# Fitting a nanobody to a DGC domain protein

A surface that mixes nonpolar side chains, exposed backbone and charges of both signs poses a chemical problem: a binder must cover the greasy parts while replacing the water it strips from the polar ones. Here that surface belongs to a DGC domain protein from Methanomicrobiales, and the binder is a nanobody. Every structure and binding outcome below comes from computation, with no experimental measurement behind it.

Target sequence: MPIVLITCSGLSNVGRLTEQVGRQILTRRPGRVEWVRAQAGPKAIADAVAEASCVFVLDGCKDCCGSKKADEAGVKPSIRLMATKLGIVKDSRAEVRYDEIEAIQNATDLL

Starting nanobody: EVQLVESGGGLVQAGGSLRLSCVASGINISNNVMAWYRQPPGNERDWVATITKRSTRYADSVKGRFTVSRDNAKNTLYLQMNSLEPEDTATYYCWDNLYDIWGQGTLVTVSS

Backbone model:
Amino acid sequence: MPIVLITCSGLSNVGRLTEQVGRQILTRRPGRVEWVRAQAGPKAIADAVAEASCVFVLDGCKDCCGSKKADEAGVKPSIRLMATKLGIVKDSRAEVRYDEIEAIQNATDLL
Amino acid sequence: EVQLVESGGGLVQAGGSLRLSCVASGINISNNVMAWYRQPPGNERDWVATITKRSTRYADSVKGRFTVSRDNAKNTLYLQMNSLEPEDTATYYCWDNLYDIWGQGTLVTVSS
């Protein structure tokens, strides 16, 4: 009964941050989650969550691309986090920083 | 009935200290992702600090001066504010991520 983690696919630093968090969780805790990117679309999301025990959505900012794709798939997240609500500054010119990855990973409590 | 209630605000001179409390009722805040925000007069609500199960994180403007902590037995979140500056003048709010609820705020005024 997997935990499904849905991440934002935006091109800004906060969108890329959500994907890097997903990638890190898969690398450091294989089998902990099934990772689905929002760009995979609502059908892929619906298929992934069909057997899920818990659905996490990790959005970068108020654009909520992960949450919107979950809504299109008819999925209500169990837990939702938004990087900018946790103090990460959206800046499309900025690189993702390691301390930001750690902050969001700690908030997920998936490691 | 789910509530967060902030207290401990007031008038303080620059260089002073205050401790804010956020008492939760109707929910258990242990291990929740929670944050402090502040809204300076006439401005947007700004992030101050986050506490998770395992970590804390601070805005650069308050790092080293403010400390967020939690007493699970009292179901209370705290913000210890030291070396206060006039720029810290704001209404301070606590927020719980799981329930997406805010307190009503407590006003902190720092005079020079």
């Amino acid at each position: 009964m997997p935990i499904v983690l849905i991440t934002c696919s935006g091109l800004s630093n906060v969108g890329r941050l959500t994907e890097q968090v997903g990638r890190q969780i898969l690398t450091r805790r294989p089998g902990r989650v099934e990772w689905v990117r929002a760009q995979a679309g609502p059908k892929a999301i619906a298929d992934a969550v069909a057997e899920a025990s818990c659905v996490f959505v990790l959005d970068g900012c108020k654009d909520c691309c992960g949450s919107k794709k979950a809504d299109e798939a008819g999925v209500k997240p169990s837990i939702r986090l938004m990087a900018t609500k946790l103090g990460i500054v959206k800046d499309s010119r900025a690189e993702v920083r390691y301390d930001e990855i750690e902050a969001i990973q700690n908030a997920t409590d998936l490691l | 009935e789910v509530q967060l209630v902030e207290s401990g605000g007031g008038l303080v001179q620059a260089g002073g200290s205050l401790r804010l409390s956020c008492v939760a009722s109707g929910i258990n805040i242990s291990n929740n992702v929670m944050a402090w925000y502040r809204q300076p007069p006439g401005n947007e609500r700004d992030w101050v600090a986050t506490i998770t199960k395992r970590s804390t994180r601070y805005a650069d403007s308050v790092k080293g001066r403010f400390t967020v902590s939690r007493d699970n037995a009292k179901n209370t979140l705290y913000l210890q504010m030291n070396s206060l500056e006039p720029e810290d003048t704001a209404t301070y709010y606590c927020w719980d991520n799981l329930y997406d609820i805010w307190g009503q705020g407590t006003l902190v005024t720092v005079s020079s």

Residues are numbered sequentially along each chain, without an antibody numbering scheme. At the start, the nanobody's CDR2 loop meets target N106, A107 and D109, while its framework and CDR3 lie against target K85 and L86. Mutations are always in the nanobody, and each design builds on, and is compared with, the best design so far.

## CDR1 and the edge of the site

What does N32→E do, given that this CDR1 asparagine has no steady contact with the target? Computed binding goes down sharply, and no reliable pose emerges. The mutation adds a negative charge, but the contacts offer no explanation for so large an effect.

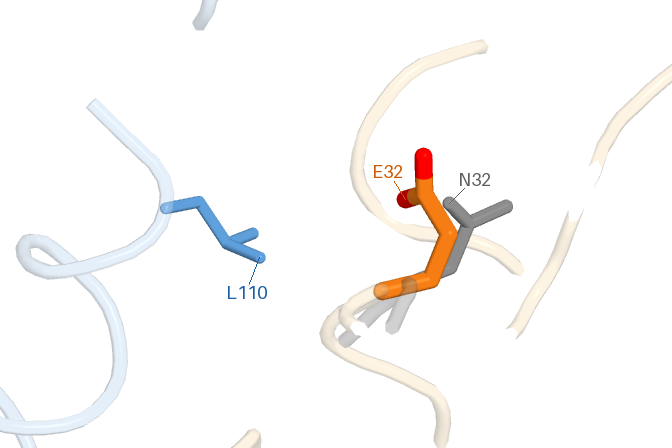
N32→E near target L110, with the old side chain in gray, the new one in orange and target residues in blue. The close-ups each come from a single predicted structure, whose polar contacts are dashed; the description keeps to bonds found in a majority of the models.

How does N32→E/L98→T fare, when L98 in CDR3 also lacks a lasting contact? It comes out behind in the prediction. Neither new side chain engages the target, although binder T50 gains a hydrogen bond to the backbone of target L86. The cause of the loss is unclear.

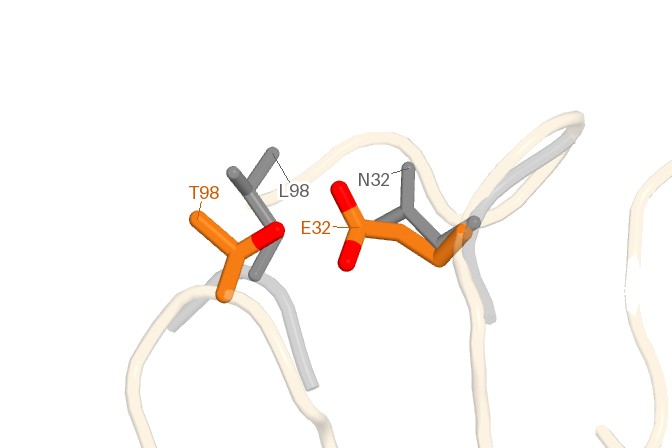
N32→E/L98→T, with no target residue close enough to draw.

## CDR2 and the target's C-terminal end

T52 rests against target N106 and A107, so what follows from T52→L? The mutation is computed to be strongly unfavorable, leaving the binder's placement uncertain. Leucine is larger and has no hydroxyl, and it may not fit so close to the helix.

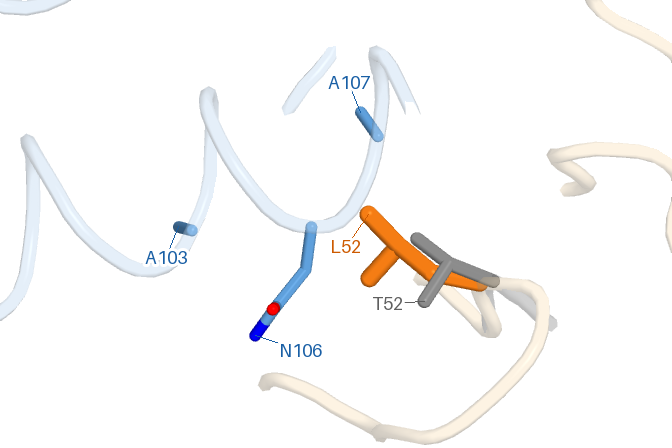
T52→L overlaid on the earlier pose, beside target A103, N106 and A107.

What about T52→I/N97→W, which alters the same threonine and a CDR3 asparagine that hydrogen bonds to the backbone of target R80? Computed binding goes far down, with no dependable pose. Both mutations trade a small polar side chain for a bulkier one, and either could be responsible.

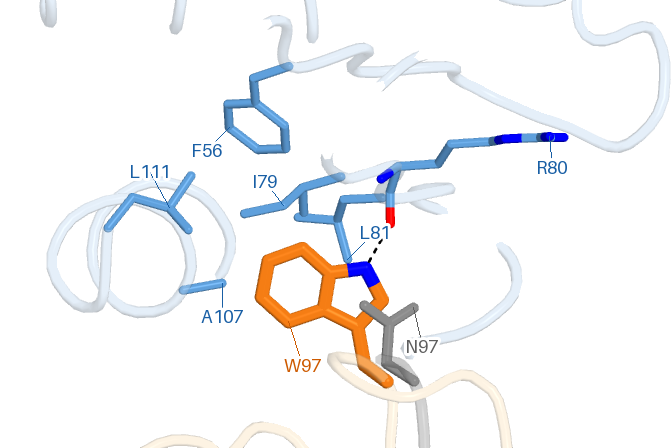
N97→W among target F56, I79, R80, L81, A107 and L111.

Both K53 and R54 form salt bridges with target D109; what is the effect of K53→R/R54→S? This design falls far behind in the prediction and finds no convincing position. Removing a positive charge may weaken the attraction to the aspartate, though the lysine replacement could also contribute.

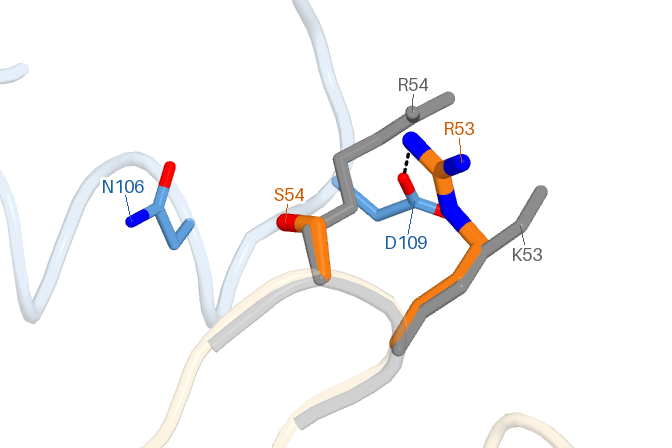
K53→R/R54→S beside target N106 and D109.

## CDR3 and the target's strands

What happens with N97→R/L98→T, which replaces the partner of the target's R80 backbone and its uninvolved neighbor? Computed binding goes up greatly, and this becomes the best design so far. The pose shifts. Binder R97 lies against target F56, I79 and L81 and hydrogen bonds to the backbone of target A107 and T108, while T98 makes no steady contact.

Arginine plausibly suits this spot because its long stem can cover nonpolar strand residues while its tip reaches carbonyls at the helix end, although the two mutations arrive together. CDR2 also resettles. R54 trades its salt bridge for a hydrogen bond to the backbone of target L111, R57 gains contact with target A103, and T52 and S55 lose some packing.

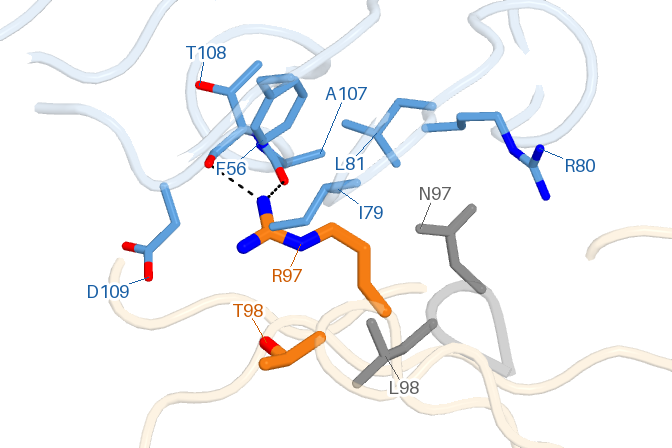
N97→R/L98→T with target F56, I79, L81, A107 and T108.

In this pose T52 touches target N106, R57 touches target A103 and bonds to the L86 backbone, and D100 only grazes target R80. How does T52→L/R57→S/D100→E compare? It is computed to be highly unfavorable and yields no trustworthy pose. Leucine at 52 has already been costly on its own, and serine is probably too short to replace the arginine's contacts.

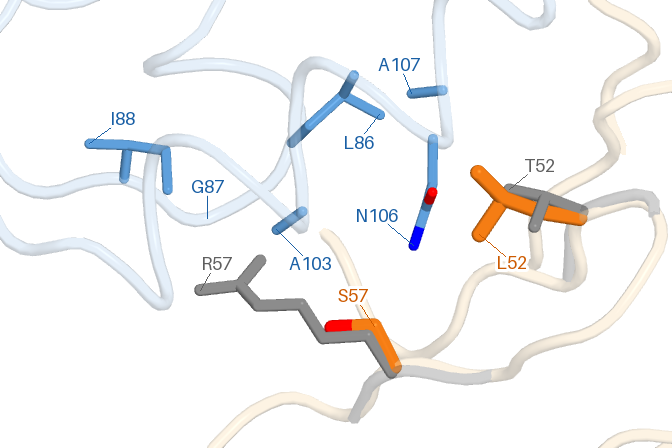
T52→L and R57→S overlaid on the earlier pose, near target L86, A103 and N106.

Binder R97 spans the target's strands and helix end, so what does R97→H do? Computed binding goes down steeply, and the model cannot place the binder with confidence. Histidine is shorter and usually neutral, so it probably cannot serve both surfaces. This single mutation supports a central role for the arginine.

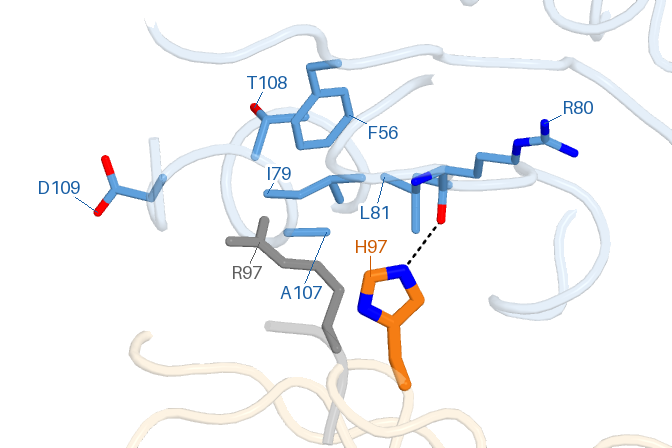
R97→H with target F56, I79, L81, A107 and T108.

## CDR1 and CDR2 around the helix

S55 hydrogen bonds to target N106; what comes of S55→Q? Computed binding stays about level, and serine is retained. Glutamine keeps the hydrogen bond, and both it and binder R54 now pack against that asparagine. Extra contact evidently need not bring a predicted gain.

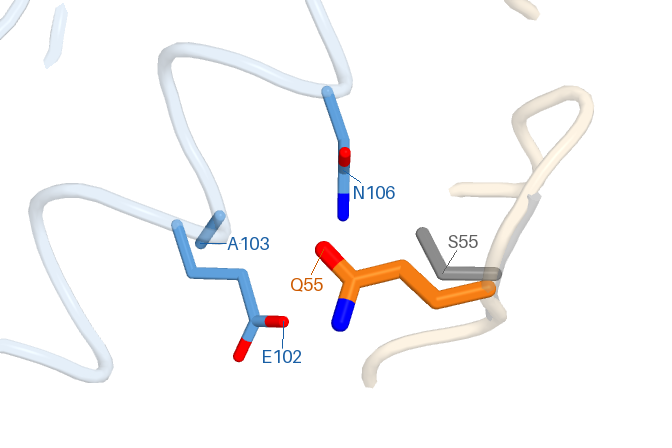
S55→Q beside target E102, A103 and N106.

N32 still has no steady partner, so how does N32→E fare in the present background? It comes out ahead in the prediction and is carried forward. The glutamate makes no lasting contact either, leaving the gain unexplained. Since the same mutation was strongly unfavorable in the starting design, its computed effect depends on the rest of the binder.

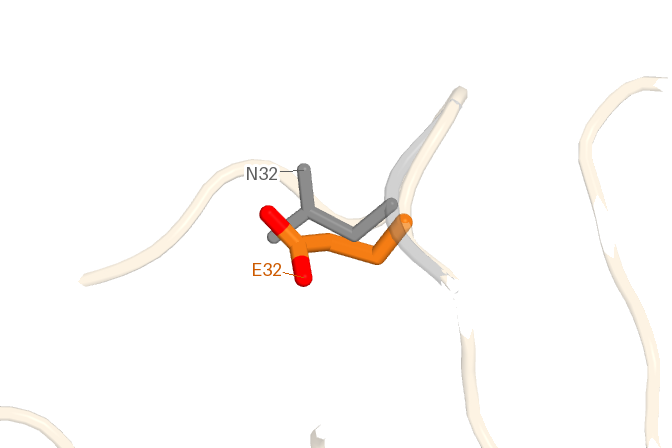
N32→E, with no target residue within drawing range.

What does T50→N/R54→I/S55→D do, where T50 brushes target L86, R54 packs and hydrogen bonds at target L111, and S55 bonds to target N106? The combination is computed to be favorable, and all three mutations are kept. N50 settles against target L86. I54 and D55 both pack against target N106, with D55 preserving the hydrogen bond, and T52 regains target A107. A closer fit along the helix may explain the gain, but no one mutation can take the credit.

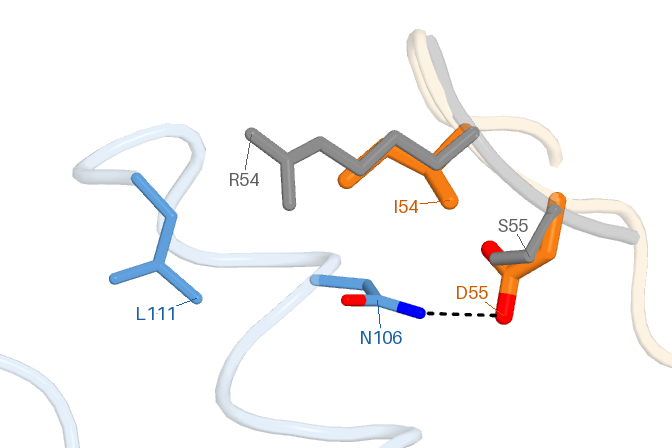
R54→I and S55→D with target N106 and L111.

With I54 against target N106, and R57 touching target A103 and the L86 backbone, what results from I54→T/R57→K? Computed binding goes a long way down, and the pose becomes uncertain. Lysine keeps the charge but lacks arginine's broad hydrogen-bonding tip, while threonine offers less nonpolar surface. Either loss could matter.

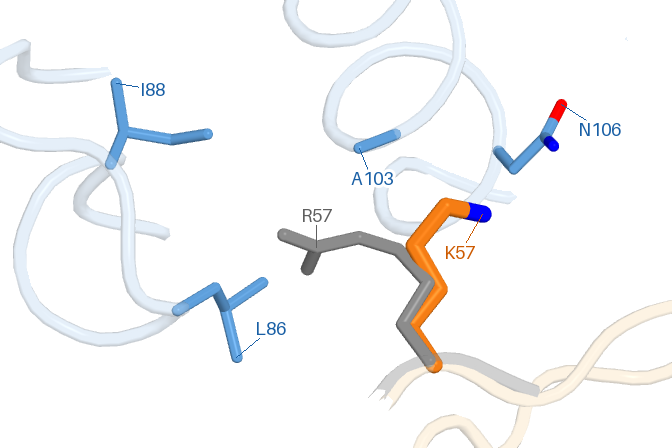
R57→K overlaid on the earlier pose, near target L86, I88, A103 and N106.

## Across the three loops

D55 bonds to target N106, and binder R97 links the strands to the helix end; how does D55→N/R97→W turn out? It lands well behind in the prediction, without a reliable pose. Tryptophan has ample nonpolar surface but cannot reproduce arginine's reach and multiple hydrogen bonds. That seems a likely cause, though the charge lost at 55 is not tested separately.

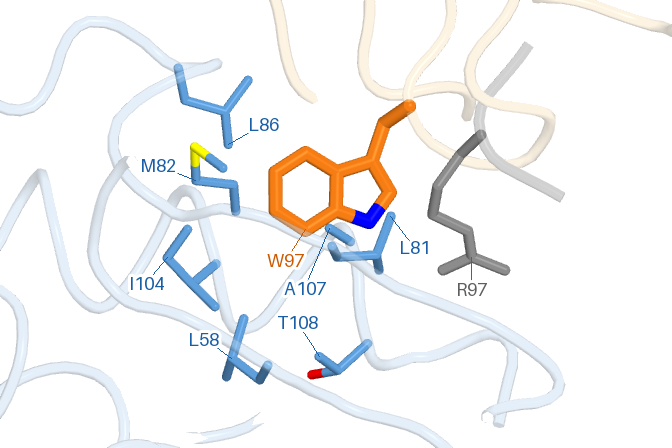
R97→W among target L58, L81, L86, I104, A107 and T108.

What follows from I54→F/D55→N/R57→Y, which changes two partners of target N106 and the arginine that meets target L86 and A103? These mutations are computed to be very unfavorable, and no clear pose remains. Two aromatic rings may crowd the helix, and the arginine's backbone bond may be lost. Their separate effects are unknown.

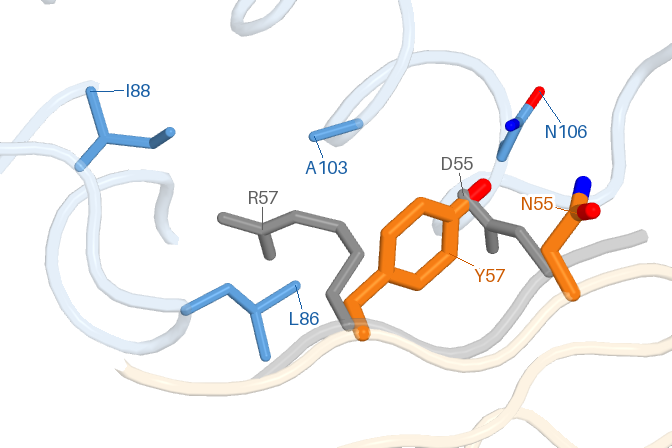
D55→N and R57→Y overlaid on the earlier pose, near target L86, I88, A103 and N106.

I54 touches target N106, binder R97 bridges strands and helix, and D100 now forms a salt bridge with target K85. What does I54→L/R97→S/D100→G do? Computed binding goes down. S97 bonds only to the backbone of target R80, and G100 has no steady contact. L54 touches target N106 and D109, V33 gains target L81 and L86, and T98 gains target I79, while T52 loses target N106. The new packing apparently cannot replace the arginine's contacts and the salt bridge.

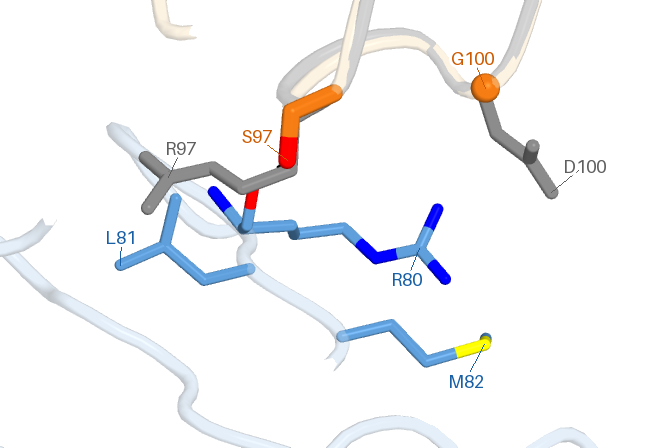
R97→S and D100→G near target R80, L81 and M82, with the old binder overlaid on the new pose.

What about I54→L alone, at the residue resting on target N106? The prediction is essentially unchanged, so isoleucine stays. Leucine makes the same contact, suggesting that branching matters little here. This also points to positions 97 and 100 as the source of the preceding loss.

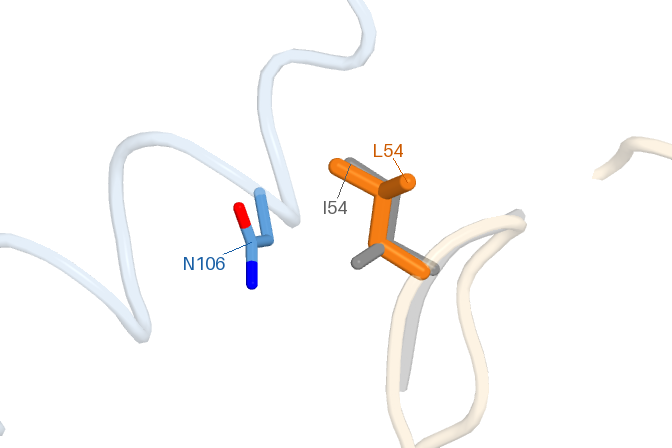
I54→L beside target N106.

V33 sits against target A107, and D55 packs and hydrogen bonds at target N106; how does V33→I/D55→R compare? It comes out far behind in the prediction, with no dependable placement. Isoleucine may overfill a tight contact, or the long, oppositely charged arginine may disturb CDR2.

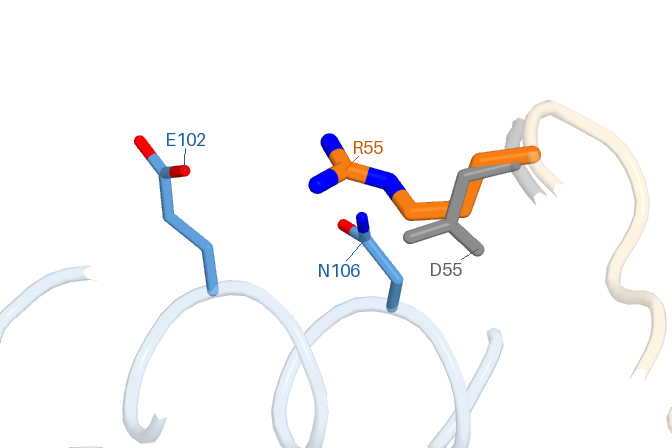
D55→R overlaid on the earlier pose, near target E102 and N106.

## What the target asks of a binder

The best design overall carries N32→E/T50→N/R54→I/S55→D/N97→R/L98→T. Its computed binding is far above that of the start, and its interface is predicted with confidence.

Final nanobody: EVQLVESGGGLVQAGGSLRLSCVASGINISNEVMAWYRQPPGNERDWVANITKIDTRYADSVKGRFTVSRDNAKNTLYLQMNSLEPEDTATYYCWDRTYDIWGQGTLVTVSS

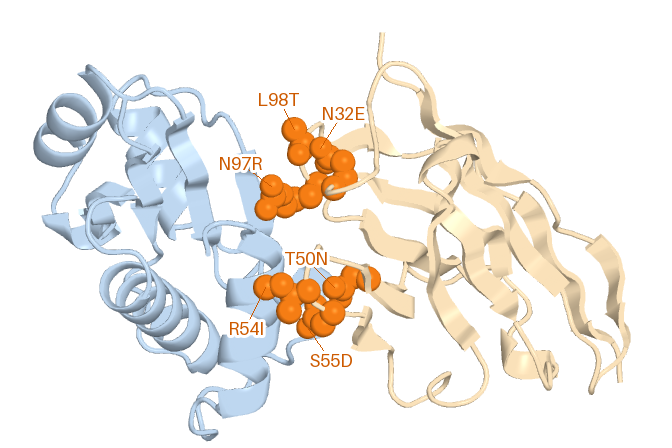
The final complex, with the target in pale blue, the binder in pale orange and side chains that differ from the start as orange spheres.

Above all, the predictions favor arginine at binder position 97, covering target F56, I79 and L81 while bonding to the backbone of target A107 and T108. Along the helix, they favor compact V33 and T52 against target A107, isoleucine or leucine at 54, and a hydrogen-bonding residue such as aspartate at 55 for target N106. Binder R57 ties target A103 to the L86 backbone.

The favored design also pairs binder K53 with target D109 and binder D100 with target K85. Its Y37, W47, N50, W95 and W102 cover the target's stretch from K85 to G87, although most of these go untested. Glutamate at 32 helps the prediction only in the later background, without a direct contact.

The predictions argue against giving up the arginine at 97 or enlarging position 52. Replacing R57 or putting arginine at 55 also looks risky, though those changes are only seen alongside other mutations.